# Shaping a nanobody against a bacterial CBS domain-containing protein

The target is a bacterial CBS domain-containing protein: MELKDITKEAVTISEYATLAEAIDMMLTAHTNTLLVTDENGILVGEVSVSDLFDGIMPRNIDGDNALAFMESEAAFAEAVHAAHDTAVSDFMSCDFDSVHPNSSLMEVASIAIAHNRGRIPVVDHEDKPIGMISRQGLKHILGRFLHQK

The starting nanobody, numbered sequentially along its chain, is: QVQLVESGGGLVQAGDSLRLACAASGITSSIKVMGWFRQAPGKEREYIARILTIGSSAYYADSVKGRYTISRDNAKNTAYLQMNSLKPEDTANYYCAASGGKRFSYDPSAYDYWGQGTQVTVSS

Backbone model:
């Protein structure tokens, strides 16, 4: 089993895209993670579903206020609408580790373990995204080492 | 352990330019974002700009767009803030900050490391 066997297509979005466009891209592409690129196509961030929800919430709201806020469908709808133009660069995570197509399965496993990563981007030598290793891919790494095929 | 040291502050006149530098030392490979904030007396700390250590991405608060430019030199682990067309309202203590890449990096809570600050005073 080689790294390419567990690498799925990267779904990318521009750092200048909006929260609304990120939601629609996840829905259209049937993915829970977007890889964010700069104007030169370089991987600069990630957006997960939890990042979308965090992008909707006011930054100054505490946990007690967030709970009350979320118990109103009307307030939630207003928050989604108010946040729809928010730039992806505002709520994306820049805390990621990436690998290359020729990286070993052990390097991928080490990142997943040491840094608690559930998804690992695959980039070329110019740091442009070419794929992603998902939780399913990580599971297959575990299966490989369990059975030592 | 990252340490940040700002420099380049001072007294200037309205319309002048000034360039701040923020030198990072220590375990700098953990830094994913470097940012600038400012705090005027009696006011809360205000986001100014931030730059990613990979790619070419830089971001600015609306209050400084078009007047300020953030840049970096990764070989020196240094971020720069070029401030043009300075106004008396820009008078503040300017802080450099560094983050491991937490989200919402326009918010001070996203930053793990802070410098001591450098004073910028713009006279009318």
């Amino acid at each position: 089993m080689e790294l390419k066997d567990i690498t799925k297509e990267a779904v990318t979005i521009s750092e200048y895209a909006t929260l609304a466009e990120a939601i629609d891209m996840m829905l259209t592409a049937h993915t829970n993670t977007l890889l964010v690129t700069d104007e030169n196509g370089i991987l600069v961030g990630e957006v997960s579903v939890s990042d979308l929800f965090d992008g909707i919430m006011p930054r100054n709201i505490d946990g007690d206020n967030a709970l009350a806020f979320m118990e109103s469908e009307a307030a939630f709808a207003e928050a989604v609408h108010a946040a729809h133009d928010t730039a992806v660069s505002d709520f994306m995570s820049c805390d990621f580790d990436s690998v290359h197509p020729n990286s070993s399965l052990m390097e991928v496993a080490s990142i997943a373990i040491a840094h608690n990563r559930g998804r690992i981007p695959v980039v070329d030598h110019e740091d442009k995204p070419i794929g992603m290793i998902s939780r399913q891919g990580l599971k297959h790494i575990l299966g490989r080492f369990l059975h030592q095929k | 352990q990252v340490q940040l040291v700002e420099s380049g502050g001072g007294l200037v006149q309205a319309g002048d330019s000034l360039r701040l530098a923020c030198a990072a030392s220590g375990i700098t490979s953990s830094i994913k974002v470097m940012g600038w904030f400012r705090q005027a007396p009696g006011k809360e700390r205000e986001y100014i700009a931030r730059i990613l250590t990979i790619g070419s991405s830089a971001y600015y608060a609306d209050s400084v767009k078009g007047r300020y430019t953030i840049s970096r030199d990764n070989a020196k682990n240094t971020a720069y803030l070029q401030m043009n067309s300075l106004k008396p309202e820009d008078t503040a203590n300017y802080y450099c900050a560094a983050s491991g890449g937490k989200r919402f990096s326009y918010d001070p809570s996203a930053y793990d490391y802070w410098g001591q600050g450098t004073q910028v005073t713009v006279s009318s």

Every structure and effect described here is a computed prediction, and none has been confirmed by experiment.

## The CDR2 turn

The triple substitution G55P+S56K+S57T brings a steep decline in predicted affinity from the starting nanobody, which remains the parent sequence. The new P55 and T57 rest against target I42 and V44, but position 56 gives up its backbone hydrogen bond to target D38, and position 57 its hydrogen bond to target E15. The salt bridge from binder R50 to target D90 also goes, suggesting that remodelling this turn shifts the wider interface.

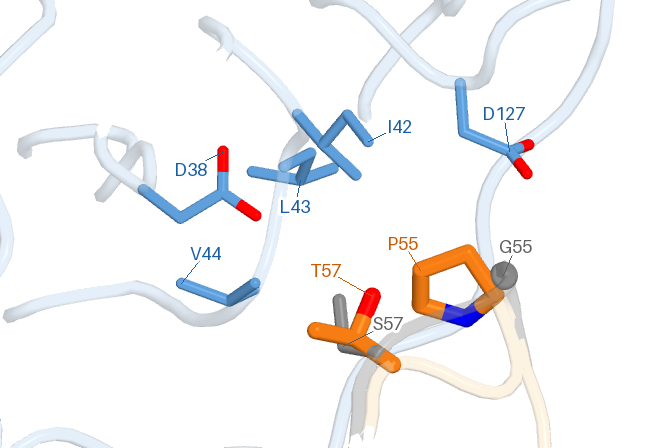
G55P and S57T near target D38, I42 and V44, with the old binder laid onto the new pose (old side chains gray, new ones orange, target residues blue). Only one of the repeated predictions is pictured each time, with dashes for its possible hydrogen bonds; the text counts only contacts that most of the models share.

Judged against the parent sequence, the I54Y mutant has a looser predicted hold. Isoleucine touches target D127, whereas tyrosine lies against target V44 and F96 and hydrogen-bonds to the V44 backbone. That looks attractive locally, but binder R50 loses its salt bridge and binder L52 leaves target C94. Accommodating the ring may cost more than its contacts return.

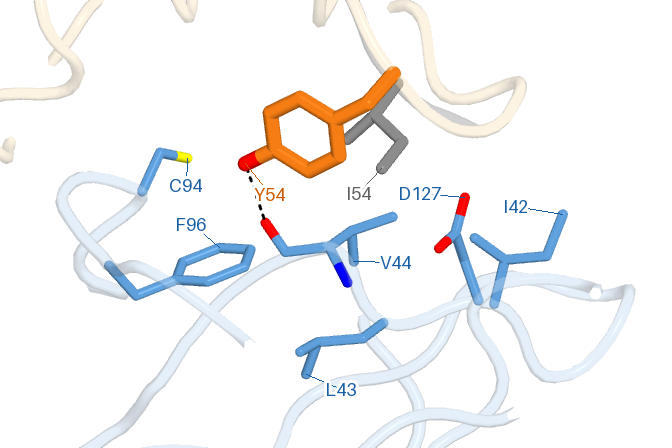
I54Y among target V44, C94, F96 and D127.

## CDR3 and position 52 along the target loop

The predicted outcome of G101V is a large loss of binding. Binder G101 pairs its backbone with that of target C94 and D95, an approach that probably leaves little room for a side chain. The mutant cannot be placed reliably on the target, so this explanation rests on the parent's geometry.

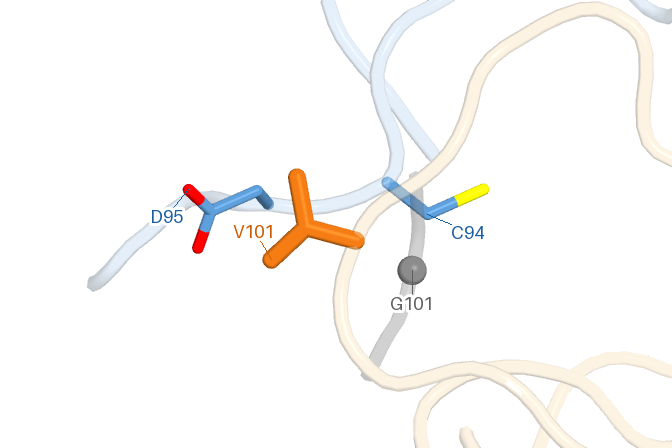
G101V beside target C94 and D95.

L52R+R103G is expected to make the nanobody bind far worse. R52 keeps the leucine's contacts with target V44 and C94 and adds a hydrogen bond to the V44 backbone. Removing binder R103, however, sacrifices salt bridges to target D51 and D54 and packing along target F91, M92 and S93. Binder S105 gains a backbone hydrogen bond to target D90, apparently too little to compensate.

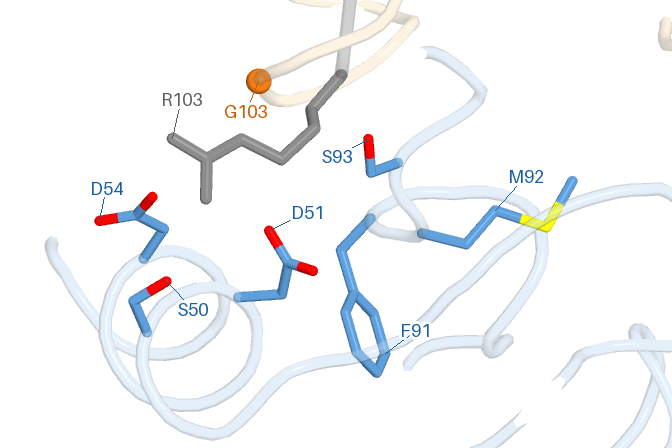
R103G with target D51, D54, F91, M92 and S93.

With L52R+R103G+S105Y, predicted affinity improves, and this mutant becomes the parent sequence. It differs from the previous mutant only at 105, so the tyrosine accounts for the rescue. Where the parent's serine has no lasting contact, Y105 lies against target D90 and C94, pairs backbones with D90 and hydrogen-bonds to the target M92 backbone.

Binder R52 now forms a salt bridge with target E15, and binder K102 hydrogen-bonds to target S93. The tyrosine seems to supply a new anchor in place of R103, although we cannot tell whether it needs that arginine gone.

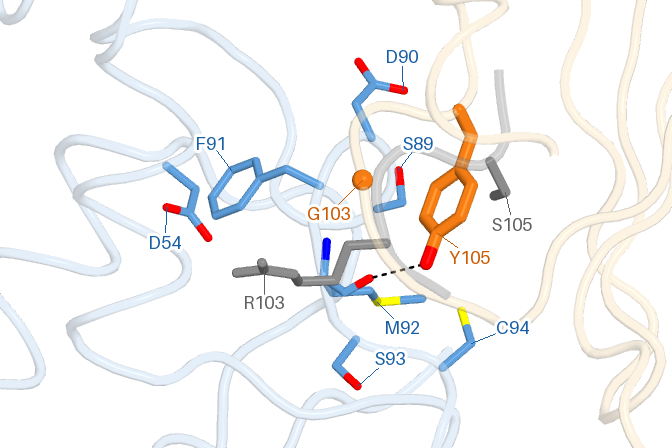
R103G and S105Y beside target D54 and the stretch from S89 to C94.

## The flanking contacts from CDR1, CDR2 and CDR3

Against the new parent sequence, Y59F has a firmer modelled hold and is carried forward. The ring stays on target S89, while removing the hydroxyl removes a hydrogen bond to target E15. The contacts do not explain the gain. Possibly E15, already served by binder R52 and S57, offers too little to repay stripping water from another polar group.

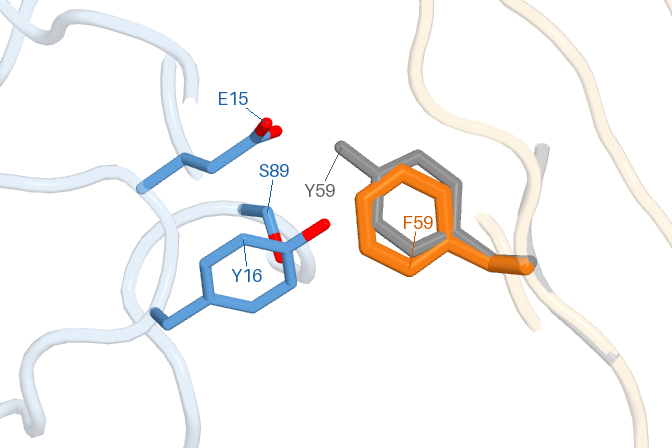
Y59F near target E15, Y16 and S89.

K32M results in a predicted loss of binding. Lysine and methionine both lean on target C94, so the contacts show no clear cause. The positive charge may matter near target D95 on this acidic surface, even without a salt bridge.

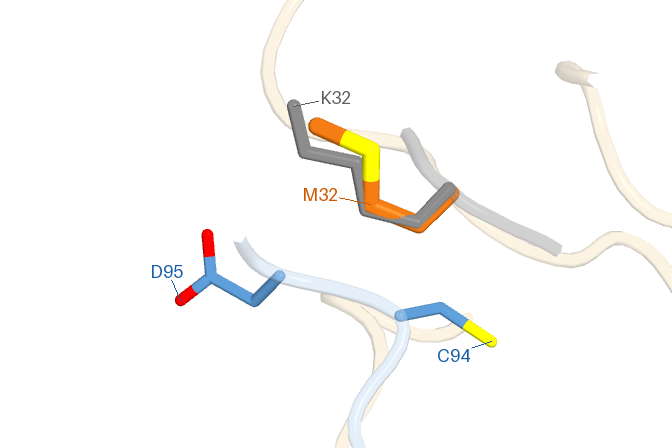
K32M next to target C94 and D95.

F59S+K102H+Y106S leaves the nanobody binding about the same in the prediction, and the parent sequence stays. The serines abandon contacts with target S89, R59 and D90, while position 102 moves its hydrogen bond from target S93 to D95. Binder F104 also shifts toward target T86 and D90. Either the rings at 59 and 106 are dispensable, or the new contacts offset their loss.

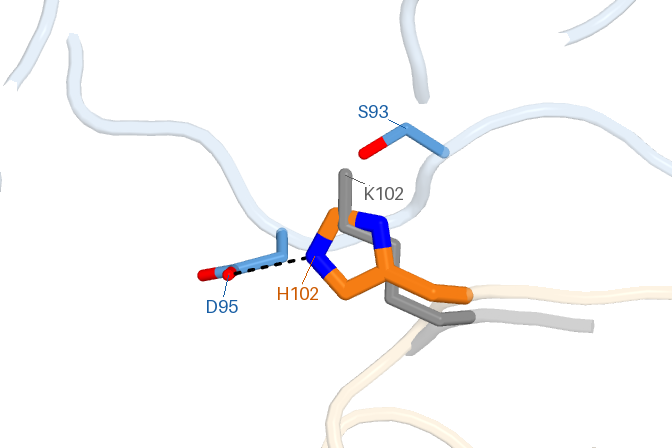
K102H with target S93 and D95.

For V33I+R50D, computed affinity falls sharply, and no dependable bound arrangement emerges. In the parent, binder V33 touches target C94, while R50 hydrogen-bonds to the target S89 backbone and pairs with target D90. Aspartate would face that carboxylate with a like charge. Repulsion is the likely explanation, though V33I may contribute.

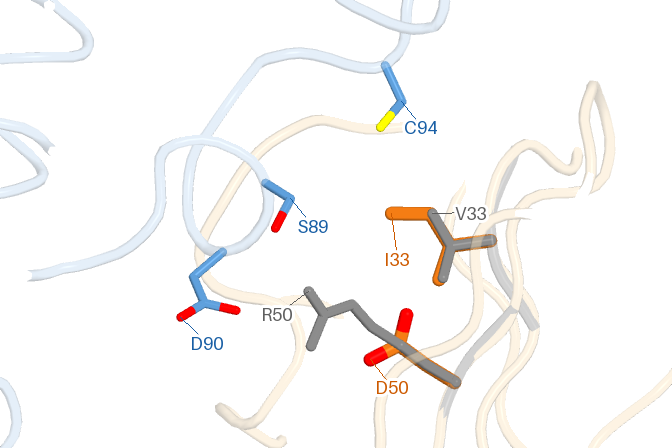
R50D and V33I laid onto the earlier design's pose, near target S89, D90 and C94.

Compared with the parent sequence, R52L+S57K has a much looser predicted grip. Leucine retains target V44 and C94 but loses the contact with M92 and the salt bridge to E15. K57 makes salt bridges to target E15 and E39 and a hydrogen bond to target Y16. These seem to be poor replacements, perhaps because a long, flexible lysine is costly to hold in place.

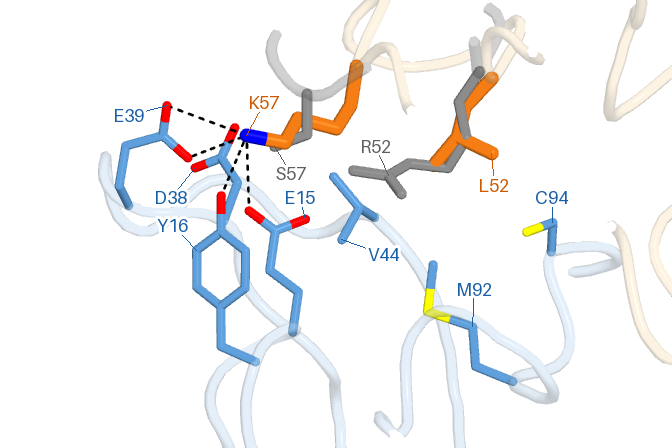
R52L and S57K among target E15, Y16, E39, V44 and M92.

## The CDR3 side chains around target D90

The computed outcome of F59Y+Y105F+Y106W is a large loss of binding. W106 keeps the packing on target R59 and D90 but drops the hydrogen bond to R59. F105 retains its backbone pairing with target D90, yet loses its packing there and the hydrogen bond to the target M92 backbone. This suggests a role for the Y105 hydroxyl, but F59Y also reverses an earlier gain, so the blame cannot be assigned to one substitution.

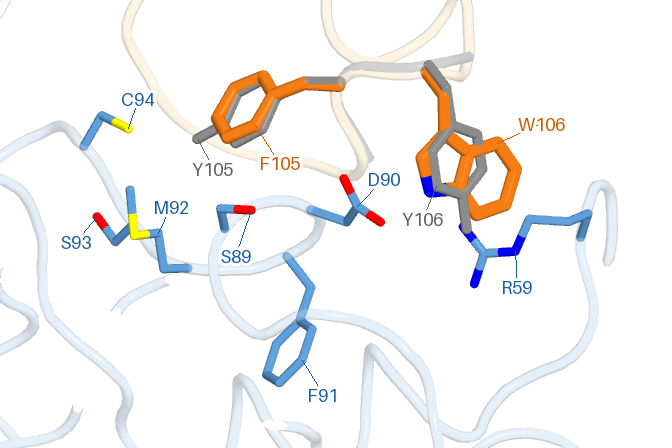
Y105F and Y106W near target R59, D90, M92 and C94.

G100L+Y106R is predicted to make the nanobody bind better, and both substitutions enter the parent sequence. Position 100 only grazes target D95, as glycine or as leucine. R106 leaves target R59 and stays against D90, while binder F104 trades target D54, G55 and F91 for D90. A positive charge near that aspartate could help, although no salt bridge appears, and leucine could stiffen the loop. Their contributions are not separated.

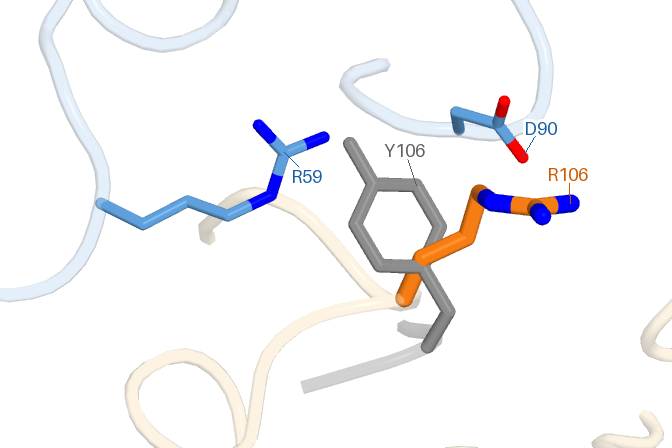
Y106R beside target R59 and D90.

With R52L+F104I, predicted affinity shows no real departure from the parent sequence, which is retained. Leucine keeps only target V44 from the arginine's partners, and binder F59 now touches target E15. I104 contacts target F91 in place of R59, T86 and D90. The R52 salt bridge is therefore not essential in this setting, which hints that S57K contributed to the loss in R52L+S57K.

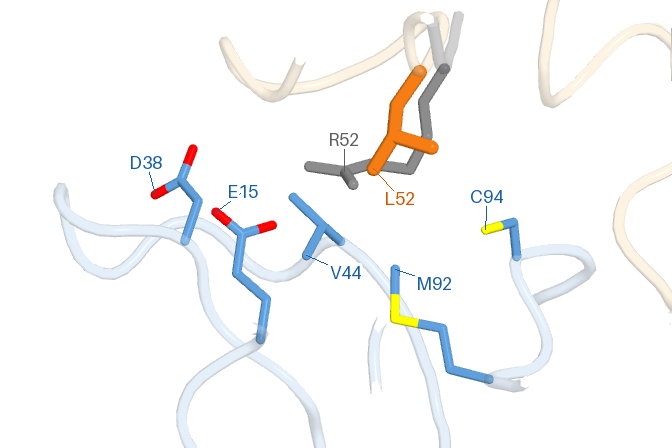
R52L with target E15, V44, M92 and C94.

Relative to the parent sequence, the G103L+Y105P mutant's modelled hold is far looser, and its position on the target is uncertain. Proline removes both the tyrosine ring and the backbone NH, which may be needed for pairing with target D90. Leucine meanwhile adds bulk where G103 skims target D90, F91 and M92. Either could unseat the loop.

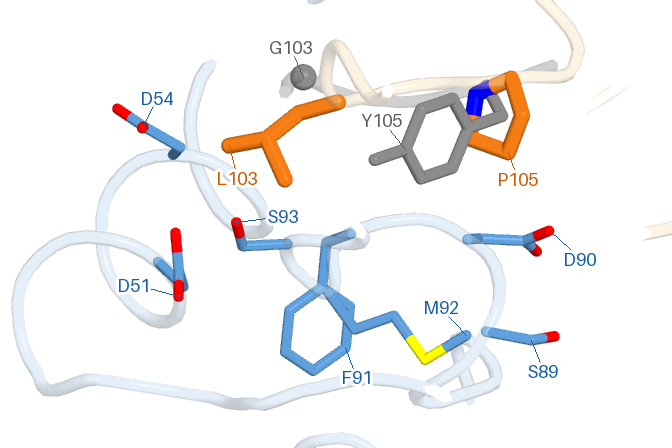
Y105P and G103L near target D90, F91, M92 and S93.

## The approach to target S93, C94 and D95

G101W produces a large predicted loss of binding. Tryptophan rests on target D95, but the backbone hydrogen bond to target C94 disappears. Binder K102 exchanges its hydrogen bond to target S93 for a salt bridge with D51, and binder Y105 leaves target F91. As with valine, a side chain here seems to prevent the backbones from meeting.

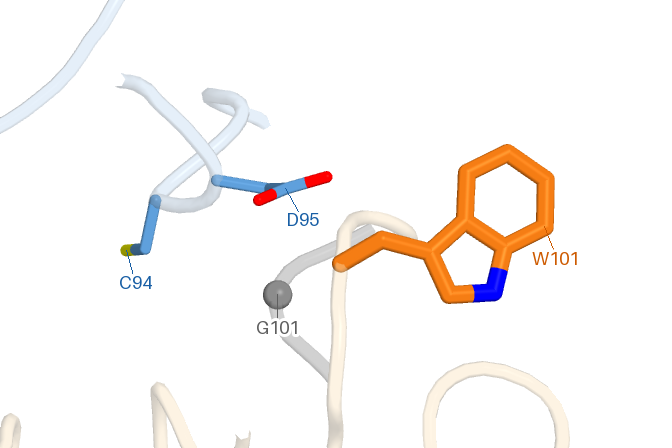
G101W against target C94 and D95.

V33I+L100H+G101E is expected to make the nanobody bind much worse. I33 still touches target C94 and H100 still only brushes target D95, but E101 loses the backbone pairing and finds no stable partner. Binder K102 and Y105 change contacts just as they do with G101W. That resemblance points to the missing glycine, perhaps aggravated by placing an acid near D95.

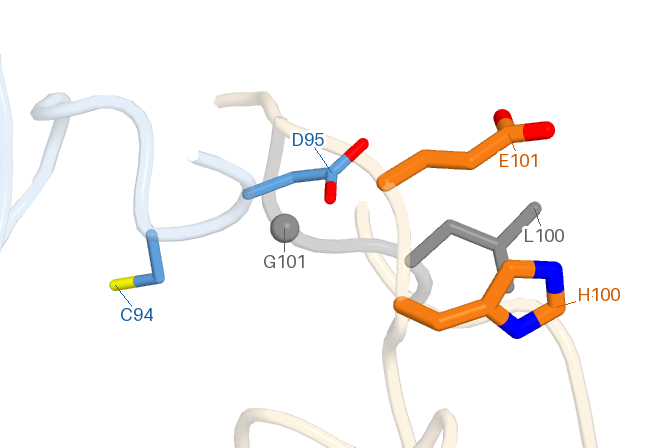
G101E and L100H beside target C94 and D95.

For V33Y+G103V, predicted affinity drops far below that of the parent sequence. Y33 stays on target C94, and V103 packs along target F91, M92 and S93, where glycine makes little contact. However, binder R52 loses target M92 and C94, and binder K32 loses target D95. The added bulk may displace these neighbours, though either substitution could be responsible.

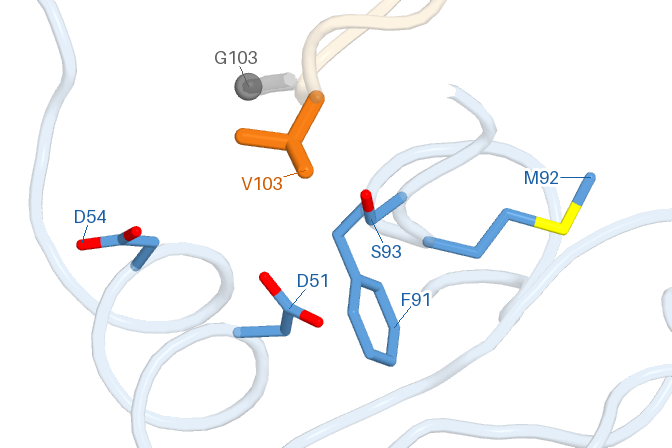
G103V alongside target F91, M92 and S93.

## The interface as a whole

The best design carries L52R+Y59F+G100L+R103G+S105Y+Y106R. Its interface is confidently modelled, and it is predicted to bind far better than the starting nanobody.

Its sequence is: QVQLVESGGGLVQAGDSLRLACAASGITSSIKVMGWFRQAPGKEREYIARIRTIGSSAFYADSVKGRYTISRDNAKNTAYLQMNSLKPEDTANYYCAASLGKGFYRDPSAYDYWGQGTQVTVSS

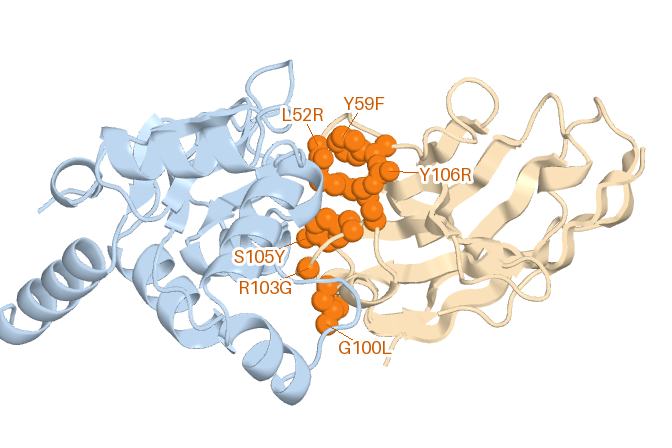
The whole final complex, with the target pale blue, the binder pale orange and side chains that differ from the start as orange spheres.

The predictions favor a binder that lies closely along target S89 to D95 and engages its backbone. In CDR3, that means glycine at 101, paired with target C94, and tyrosine at 105, with its ring packed and a hydrogen bond to the target M92 backbone. Glycine at 103 works alongside that tyrosine, while both mutants that enlarge it again fare badly, each with another substitution present. Leucine at 100 and arginine at 106 are favored as a pair. Positions 102 and 104 appear more tolerant, at least in the combinations tried.

Around this core, the predictions favor positive side chains on the binder facing the acidic surface: lysine at 32, arginine at 50 for target D90 and, less strictly, arginine at 52 for target E15. Phenylalanine is preferred to tyrosine at 59, and the CDR2 turn does best with its original I54, G55, S56 and S57.

The changes to avoid are a side chain at 101, probably an acid at 50 or proline at 105, and bulk that gains a local contact while pulling neighbouring residues off the target.